Target, a nucleotidyltransferase domain-containing protein from Methanoculleus: MDLLAAGVPLPEWARGIGIYGSYAEGANTAGSDLDLRVLVDEYTPDLEVHAARVGRRAGAVVGTEANLLILTPERLSDLKETDQPFYISLVRSSLTLGGAPIDNA

Starting nanobody (VHH): QVQLQESGGGLVQPGGSLRLSCIASGRTSDIDAMGWFRQVPGKERTFVSGIWWDDDDMYYVNSVKGRFTISRDRAKNTVYLQMNSLKPEDTAVYYCAAYEESIKTMYWGQGTQVTVSS

Predicted structure:
Amino acid sequence: MDLLAAGVPLPEWARGIGIYGSYAEGANTAGSDLDLRVLVDEYTPDLEVHAARVGRRAGAVVGTEANLLILTPERLSDLKETDQPFYISLVRSSLTLGGAPIDNA
Amino acid sequence: QVQLQESGGGLVQPGGSLRLSCIASGRTSDIDAMGWFRQVPGKERTFVSGIWWDDDDMYYVNSVKGRFTISRDRAKNTVYLQMNSLKPEDTAVYYCAAYEESIKTMYWGQGTQVTVSS
């Protein structure tokens, strides 16, 4: 965790960055992807370009493929109503690497 | 400024291949990255693949890894997306994009339709 956090600093465009899924739960295997989440105030398409680079750098730190999920307060609220199991996973089984946690969004 | 022109879209059967092209013109010396997004009607435009100019770092969304390959032609300011093993869920309008980091600006093409159906 500390090495990953040092290798993936909080981007200036983000309020928080963390991991979820198997890496956050300690259930990862050699074939597991690294699941990252980034909390931002507002979605803009250029964030996808920056998020992709963050994901690749993080994946290089742990030696695996990485996926990055961009979250806004609006998207979190929508997930809470439309996919509650995933929302609970993000809140309960998520580890913050830097900045704001999901439950303080 | 920067203008982008896509080509290569069309109708193809599942398992088929297409190659998209995007030529950049205008003031292209300030471009830091180019890539592809796609949009299905009624949904948001989503990232597909990109390539950064400074280190040729290539990135793909997970659903296309191993099937799509981004590349560039150094002489022509052109990026390509080779799309193999196409699936019906790849059906979308594909947009070329260019990114200028110094002014935080995305430039967009007009889009090219890709349809994968039997």
């Amino acid at each position: 965790m500390d090495l990953l956090a040092a290798g993936v600093p909080l981007p200036e465009w983000a309020r928080g960055i963390g991991i979820y899924g198997s890496y956050a739960e300690g259930a990862n295997t050699a074939g597991s992807d690294l699941d990252l989440r980034v909390l931002v105030d507002e979605y803009t398409p250029d964030l996808e370009v920056h998020a992709a680079r963050v994901g690749r750098r993080a994946g290089a730190v742990v030696g695996t493929e990485a996926n990055l999920l961009i979250l806004t307060p609006e998207r979190l609220s929508d997930l809470k109503e439309t996919d509650q199991p995933f929302y609970i996973s993000l809140v309960r089984s998520s580890l913050t690497l830097g900045g704001a946690p999901i439950d303080n969004a | 400024q920067v203008q982008l022109q896509e080509s290569g879209g069309g109708l193809v059967q599942p398992g088929g291949s297409l190659r998209l092209s995007c030529i950049a013109s205008g003031r292209t010396s300030d471009i830091d990255a180019m890539g592809w997004f796609r949009q299905v009607p009624g949904k948001e435009r989503t990232f597909v693949s990109g390539i950064w100019w400074d280190d040729d770092d290539m990135y793909y969304v997970n659903s296309v890894k191993g099937r799509f390959t981004i590349s560039r032609d150094r002489a022509k300011n052109t990026v390509y997306l080779q799309m193999n093993s196409l699936k019906p869920e790849d059906t979308a309008v594909y947009y070329c994009a260019a990114y200028e980091e110094s002014i935080k600006t995305m430039y967009w093409g007009q889009g090219t339709q890709v349809t994968v159906s039997s």

The site is a mostly helical stretch of the target from Tyr43 to Arg57, plus Glu65, Ala66 and Asn67. Pro45, Val49 and Ala52 offer nonpolar surface, with acidic Asp46 and Glu48 toward one end, His50 midway, and Arg53, Arg56 and Arg57 toward the other.

Numbering is sequential along each chain and follows no antibody scheme. All structures and outcomes here are computed, not measured, and real binding may differ. The starting nanobody is the first working design, and it cannot be placed reliably on the target.

## Step 1: D54E

The mutation lengthens an acidic side chain in the binder's CDR2, where Asp54 has no assignable contacts. Predicted affinity for the target: about maintained. The charge is the same and the placement stays uncertain, so the working design keeps Asp54.

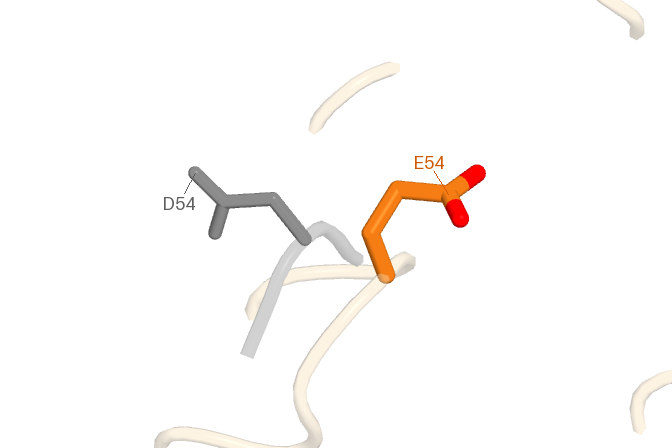
D54E in overlay, with the old side chain gray and the new one orange; target residues, blue in other close-ups, are too distant to be drawn. These views use one predicted model apiece and draw its polar contacts as dashes; the text follows the consensus of the predictions, so the two can differ.

## Step 2: D55L/D57E/Y99K

In the binder's CDR2, one aspartate turns nonpolar and another lengthens, while Tyr99 in CDR3 becomes lysine. None has known target partners. Basically, the trio pushes predicted binding downward. No dependable complex emerges, and the loss cannot be assigned to one mutation. All three are dropped.

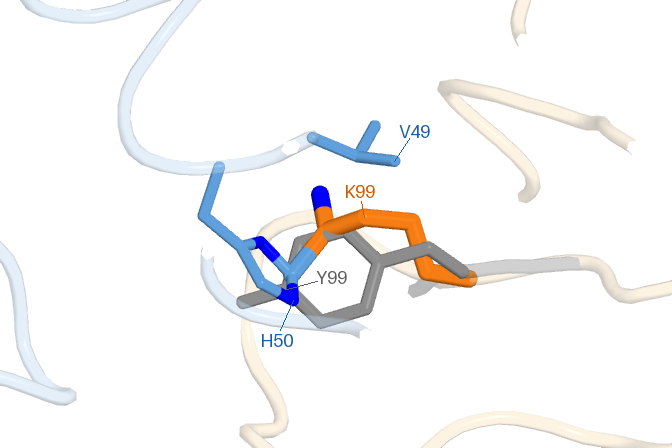
Y99K in overlay, with target Val49 and His50.

## Step 3: Y99R

Binder Tyr99, its contacts undefined, now changes alone to a flexible, positive arginine. According to the prediction, this variant binds the target worse than the working design. Either the lost ring or the added charge could be responsible, and there is no trustworthy pose to tell them apart. Tyr99 stays.

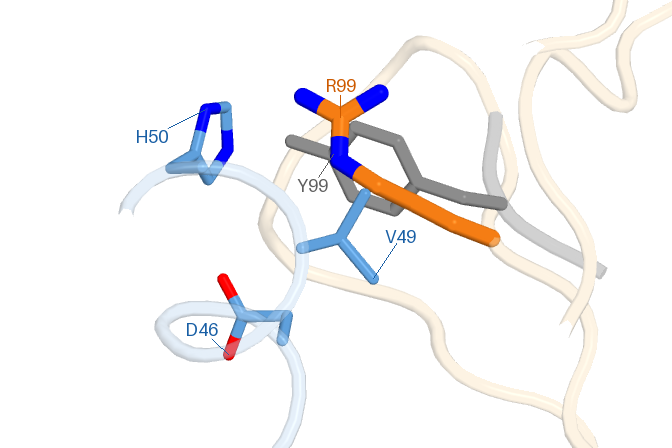
Y99R, with target Asp46, Val49 and His50.

## Step 4: D54N/Y59S/Y99N

Binder Asp54 loses its charge, and Tyr59 in CDR2 and Tyr99 give way to small polar residues. Their prior contacts are unknown. In models of the complex, the variant binds less favorably than the working design. Placement remains unresolved. Losing aromatic surface may matter, though the effects are entangled, and the set is discarded.

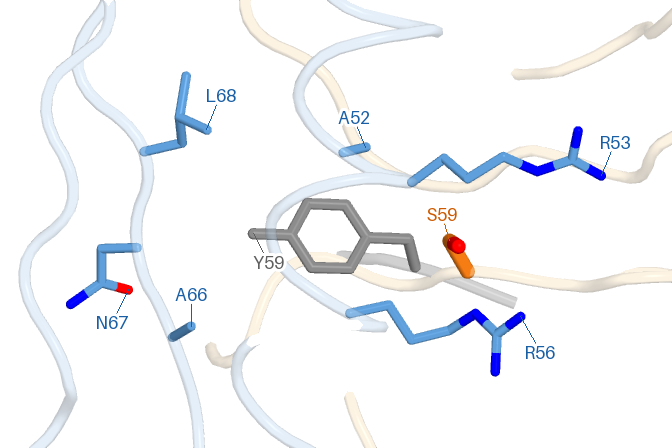
Y59S, with target Ala52, Arg53, Arg56, Ala66, Asn67 and Leu68.

## Step 5: Y99N

This step isolates the asparagine at binder position 99, still without a reference pose. In the presence of Y99N, modelled binding appears diminished. There are no reliable contacts to inspect, but both a long cation and a small neutral amide fall short, suggesting that tyrosine itself contributes. It is retained.

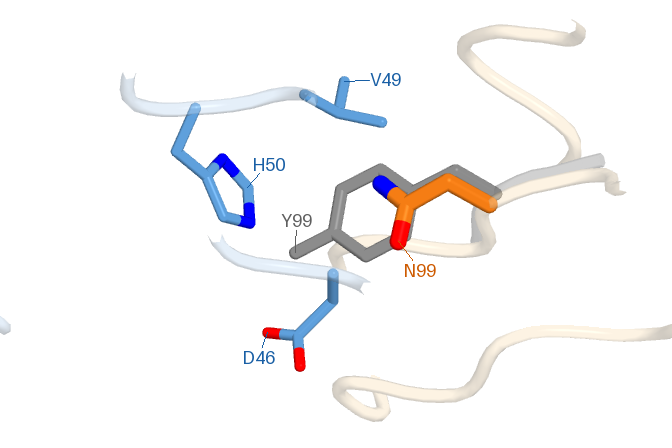
Y99N, with target Asp46, Val49 and His50.

## Step 6: M106L

Logged M106L, a branched nonpolar replacement for a CDR3 methionine with no established contacts. Expected affinity: essentially maintained. The binder still has no settled position, so this says little about the local fit. The starting sequence remains the working design.

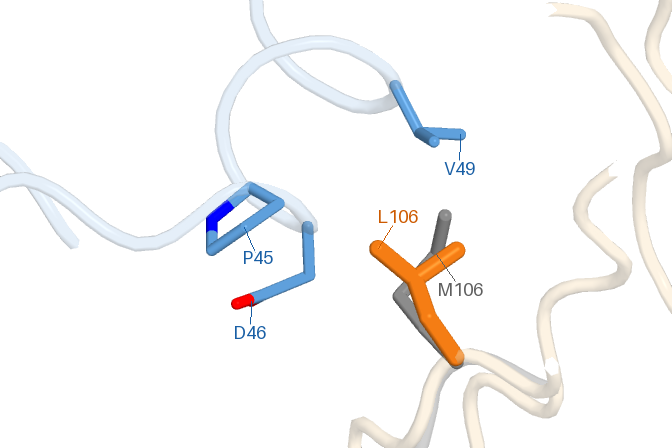
M106L, with target Pro45, Asp46 and Val49.

## Step 7: A33V

Binder Ala33 in CDR1, with no known partner, gains two methyl groups. Basically, A33V pushes predicted binding upward. A credible pose appears, with Val33 resting against target Val49. The larger side chain probably fills nonpolar space that alanine leaves open, helping to seat the nanobody on the helix. A33V enters the working design.

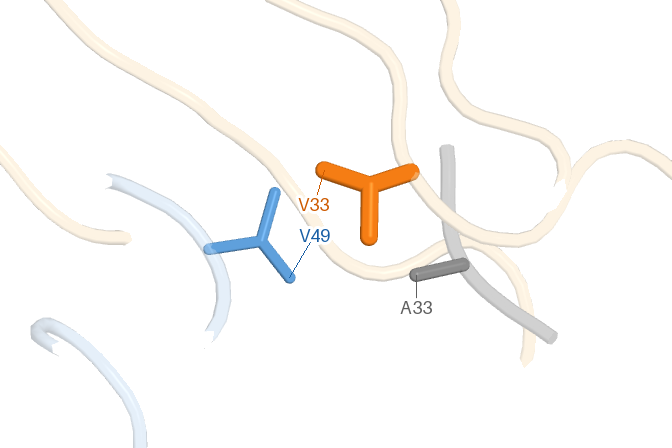
A33V, with target Val49.

## Step 8: Y59E

Binder Tyr59, which lies against target Ala52, becomes glutamate. According to the prediction, the variant binds far worse than the working design. The pose is no longer reliable. In this arrangement, the mutation likely removes a ring covering the alanine and leaves a charge poorly accommodated. Tyr59 stays.

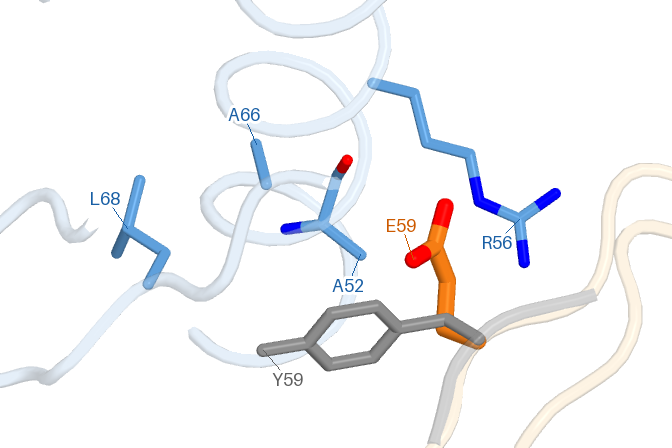
Y59E in overlay, with target Ala52, Arg56, Ala66 and Leu68.

## Step 9: V33A/W53L/M58I

Binder Val33, touching target Val49, reverts to alanine. Trp53 and Met58 in CDR2, neither in lasting contact with the target, become leucine and isoleucine. In the modelled complex, this variant binds less favorably than the working design. Its placement becomes uncertain. Undoing step 7 is a plausible cause, although the other mutations may contribute. None is kept.

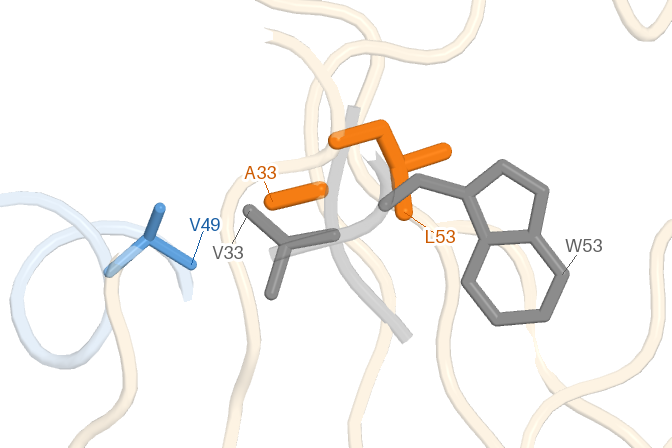
V33A/W53L, with target Val49.

## Step 10: Y99F

Binder Tyr99 sits against target Asp46 and Val49, and phenylalanine removes only its hydroxyl. In the presence of Y99F, predicted binding appears sharply diminished. The defined pose disappears, so a ring alone seems insufficient. The hydroxyl may suit the polar surroundings of target Asp46, but the contacts show no hydrogen bond to explain so large a loss. Tyr99 is retained.

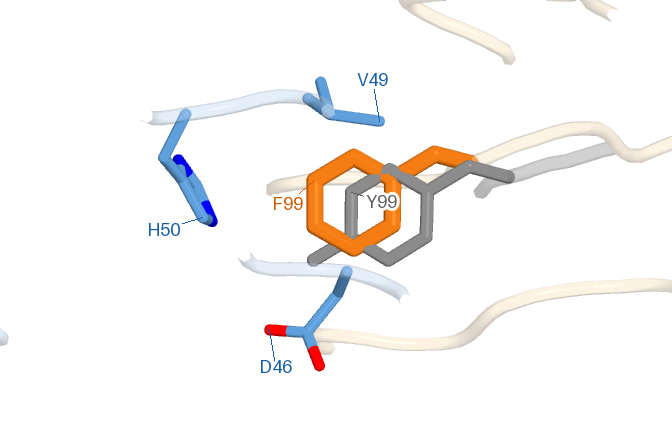
Y99F, with target Asp46, Val49 and His50.

## Step 11: M58F

Logged M58F, which puts a ring at a binder position with no persistent target partner. Computed affinity: roughly maintained. Phe58 does not engage the target consistently either, which probably explains the indifference. The working design keeps Met58.

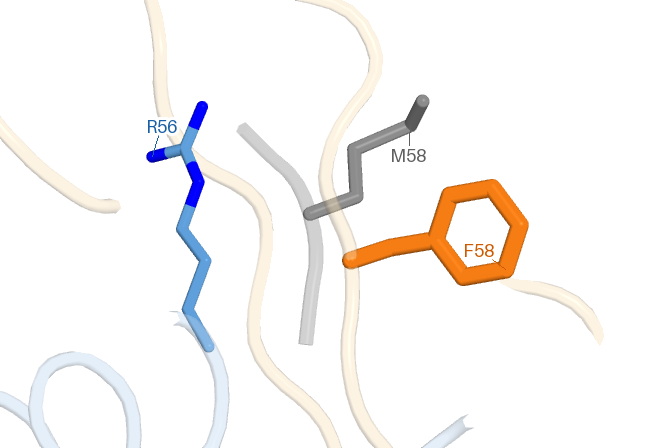
M58F, with target Arg56.

## Step 12: W52F

Binder Trp52 in CDR2 covers target Val49, Ala52 and Arg53, and the mutation shrinks its double ring to a single one. Basically, W52F moves expected binding upward. Phe52 keeps those partners and also reaches target Arg56. The compact ring may fit more closely between the small nonpolar residues and the arginines' hydrocarbon stems. The working design is now A33V/W52F.

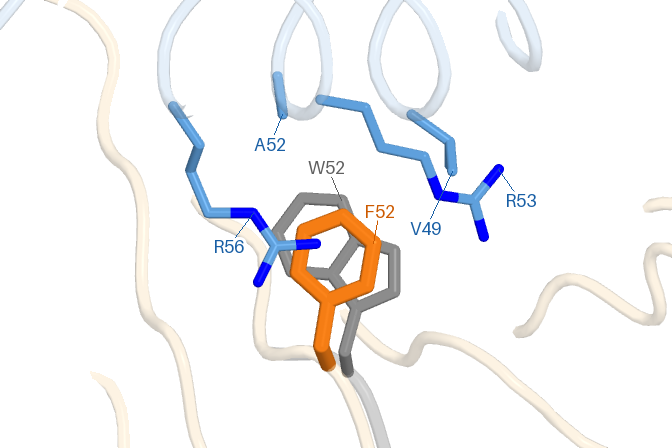
W52F, with target Val49, Ala52, Arg53 and Arg56.

## Step 13: Y59E

Glutamate again replaces binder Tyr59, which still contacts target Ala52, this time alongside binder Phe52. The prediction has this variant binding much worse than the working design. It cannot be positioned with confidence. As in step 8, trading packing surface for an acid seems costly on its own, and the mutation is dropped.

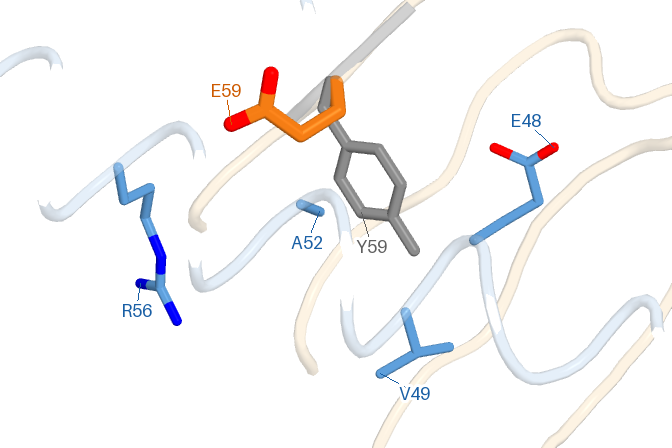
Y59E in overlay, with target Glu48, Val49, Ala52 and Arg56.

## Step 14: F52L/Y59Q/E101G

Binder Phe52, spanning target Val49, Ala52, Arg53 and Arg56, becomes leucine. Binder Tyr59, on target Ala52, becomes glutamine, and CDR3 Glu101, salt-bridged to target Arg53, becomes glycine. In models of the complex, the variant binds far less favorably than the working design. No reliable pose survives. Two rings and a charge pair vanish together, so their shares of the loss are unknown. The set is discarded.

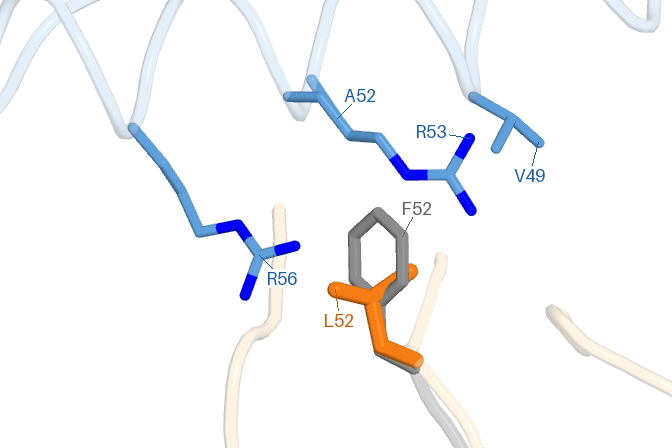
F52L in overlay, with target Val49, Ala52, Arg53 and Arg56.

## Step 15: F52M

Binder Phe52 alone changes, putting a flexible methionine where the ring meets target Val49, Ala52, Arg53 and Arg56. With F52M present, computed binding appears greatly diminished. The placement turns doubtful. Since tryptophan and phenylalanine both support a pose, this patch seems to favor a flat, rigid ring over nonpolar character alone. Phe52 stays.

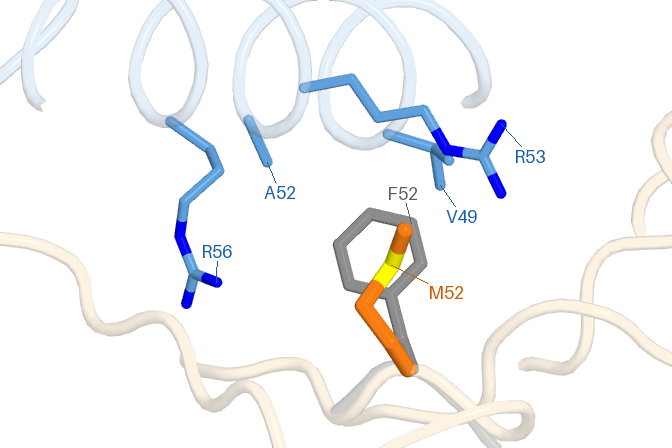
F52M, with target Val49, Ala52, Arg53 and Arg56.

## Step 16: D57E/Y59E/M106A

Logged three binder mutations. Asp57, which lies against target Arg56 and pairs with its charge, lengthens to glutamate. Tyr59, on target Ala52, also becomes glutamate. Met106, against target Pro45 and Asp46, shrinks to alanine. Predicted affinity relative to the working design: improved.

The pose shifts. Binder Glu57 forms salt bridges with target Arg53, Arg56 and Arg57. Binder Glu59 runs along target Val49, Ala52 and Arg53 and pairs with Arg56, while binder Ala106 touches only target Pro45.

Elsewhere, binder Phe47 gains target Val49, binder Phe52 exchanges target Ala52 for His50, and binder Asn62 gains a hydrogen bond to the backbone of target Ala66. The salt bridge from binder Asp55 to target Arg56 is lost, as is the hydrogen bond from binder Lys65 to target Asn67.

Y59E alone is strongly unfavorable in steps 8 and 13, so context matters. Perhaps the longer acid at 57 and the smaller residue at 106 allow a seating in which both glutamates reach the arginines. No single mutation can take the credit, and all three are carried forward.

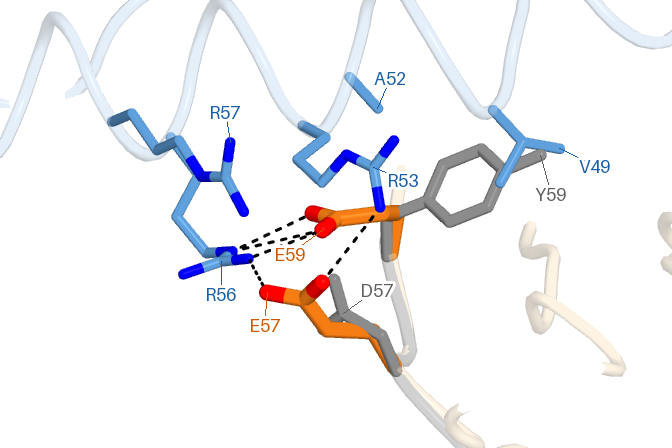
Y59E/D57E in overlay, with target Val49, Ala52, Arg53, Arg56 and Arg57.

## The resulting design

The best design overall is A33V/W52F/D57E/Y59E/M106A. It is predicted to bind far better than the start, with moderate confidence in the modelled interface.

Final sequence: QVQLQESGGGLVQPGGSLRLSCIASGRTSDIDVMGWFRQVPGKERTFVSGIFWDDDEMEYVNSVKGRFTISRDRAKNTVYLQMNSLKPEDTAVYYCAAYEESIKTAYWGQGTQVTVSS

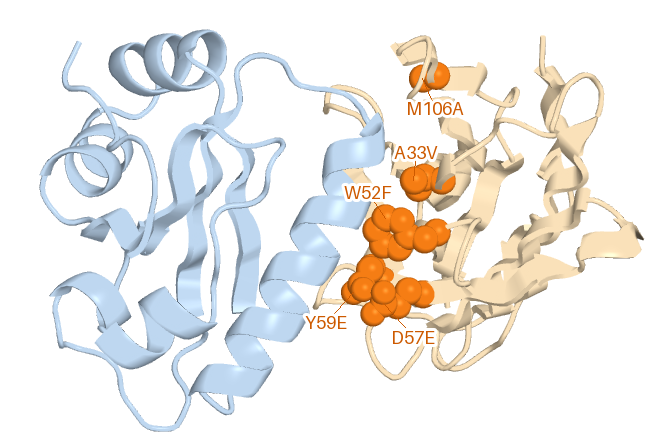
The whole final complex, with the target pale blue, the binder pale orange and the side chains that differ from the start as orange spheres.

## What the target wants

The predictions favor nonpolar cover over target Pro45 and Val49. Binder position 33 prefers valine to alanine, and position 52 prefers an aromatic ring, with phenylalanine ahead of tryptophan. At binder position 99, which ends up against target Thr44, Pro45 and Asp46, tyrosine beats every replacement tried. Framework Phe37, Phe47 and Trp108 extend the packing, while Asn62 bonds to target Ala66 and Asn67 and binder Lys65 pairs with target Glu65, though none of these is tested by mutation.

Opposite the target's arginines, the predictions favor glutamates at binder positions 57 and 59, taken as a set with alanine at 106 near target Pro45. Binder Glu101 finishes hydrogen-bonded to target His50 but close to the like charge of Asp46, a possible liability. The single swaps tried at binder positions 54 and 58 make little difference.

The binder changes to avoid, on these predictions, are removing the ring at 52, replacing Tyr99 even with phenylalanine, returning to alanine at 33, and introducing Glu59 on its own.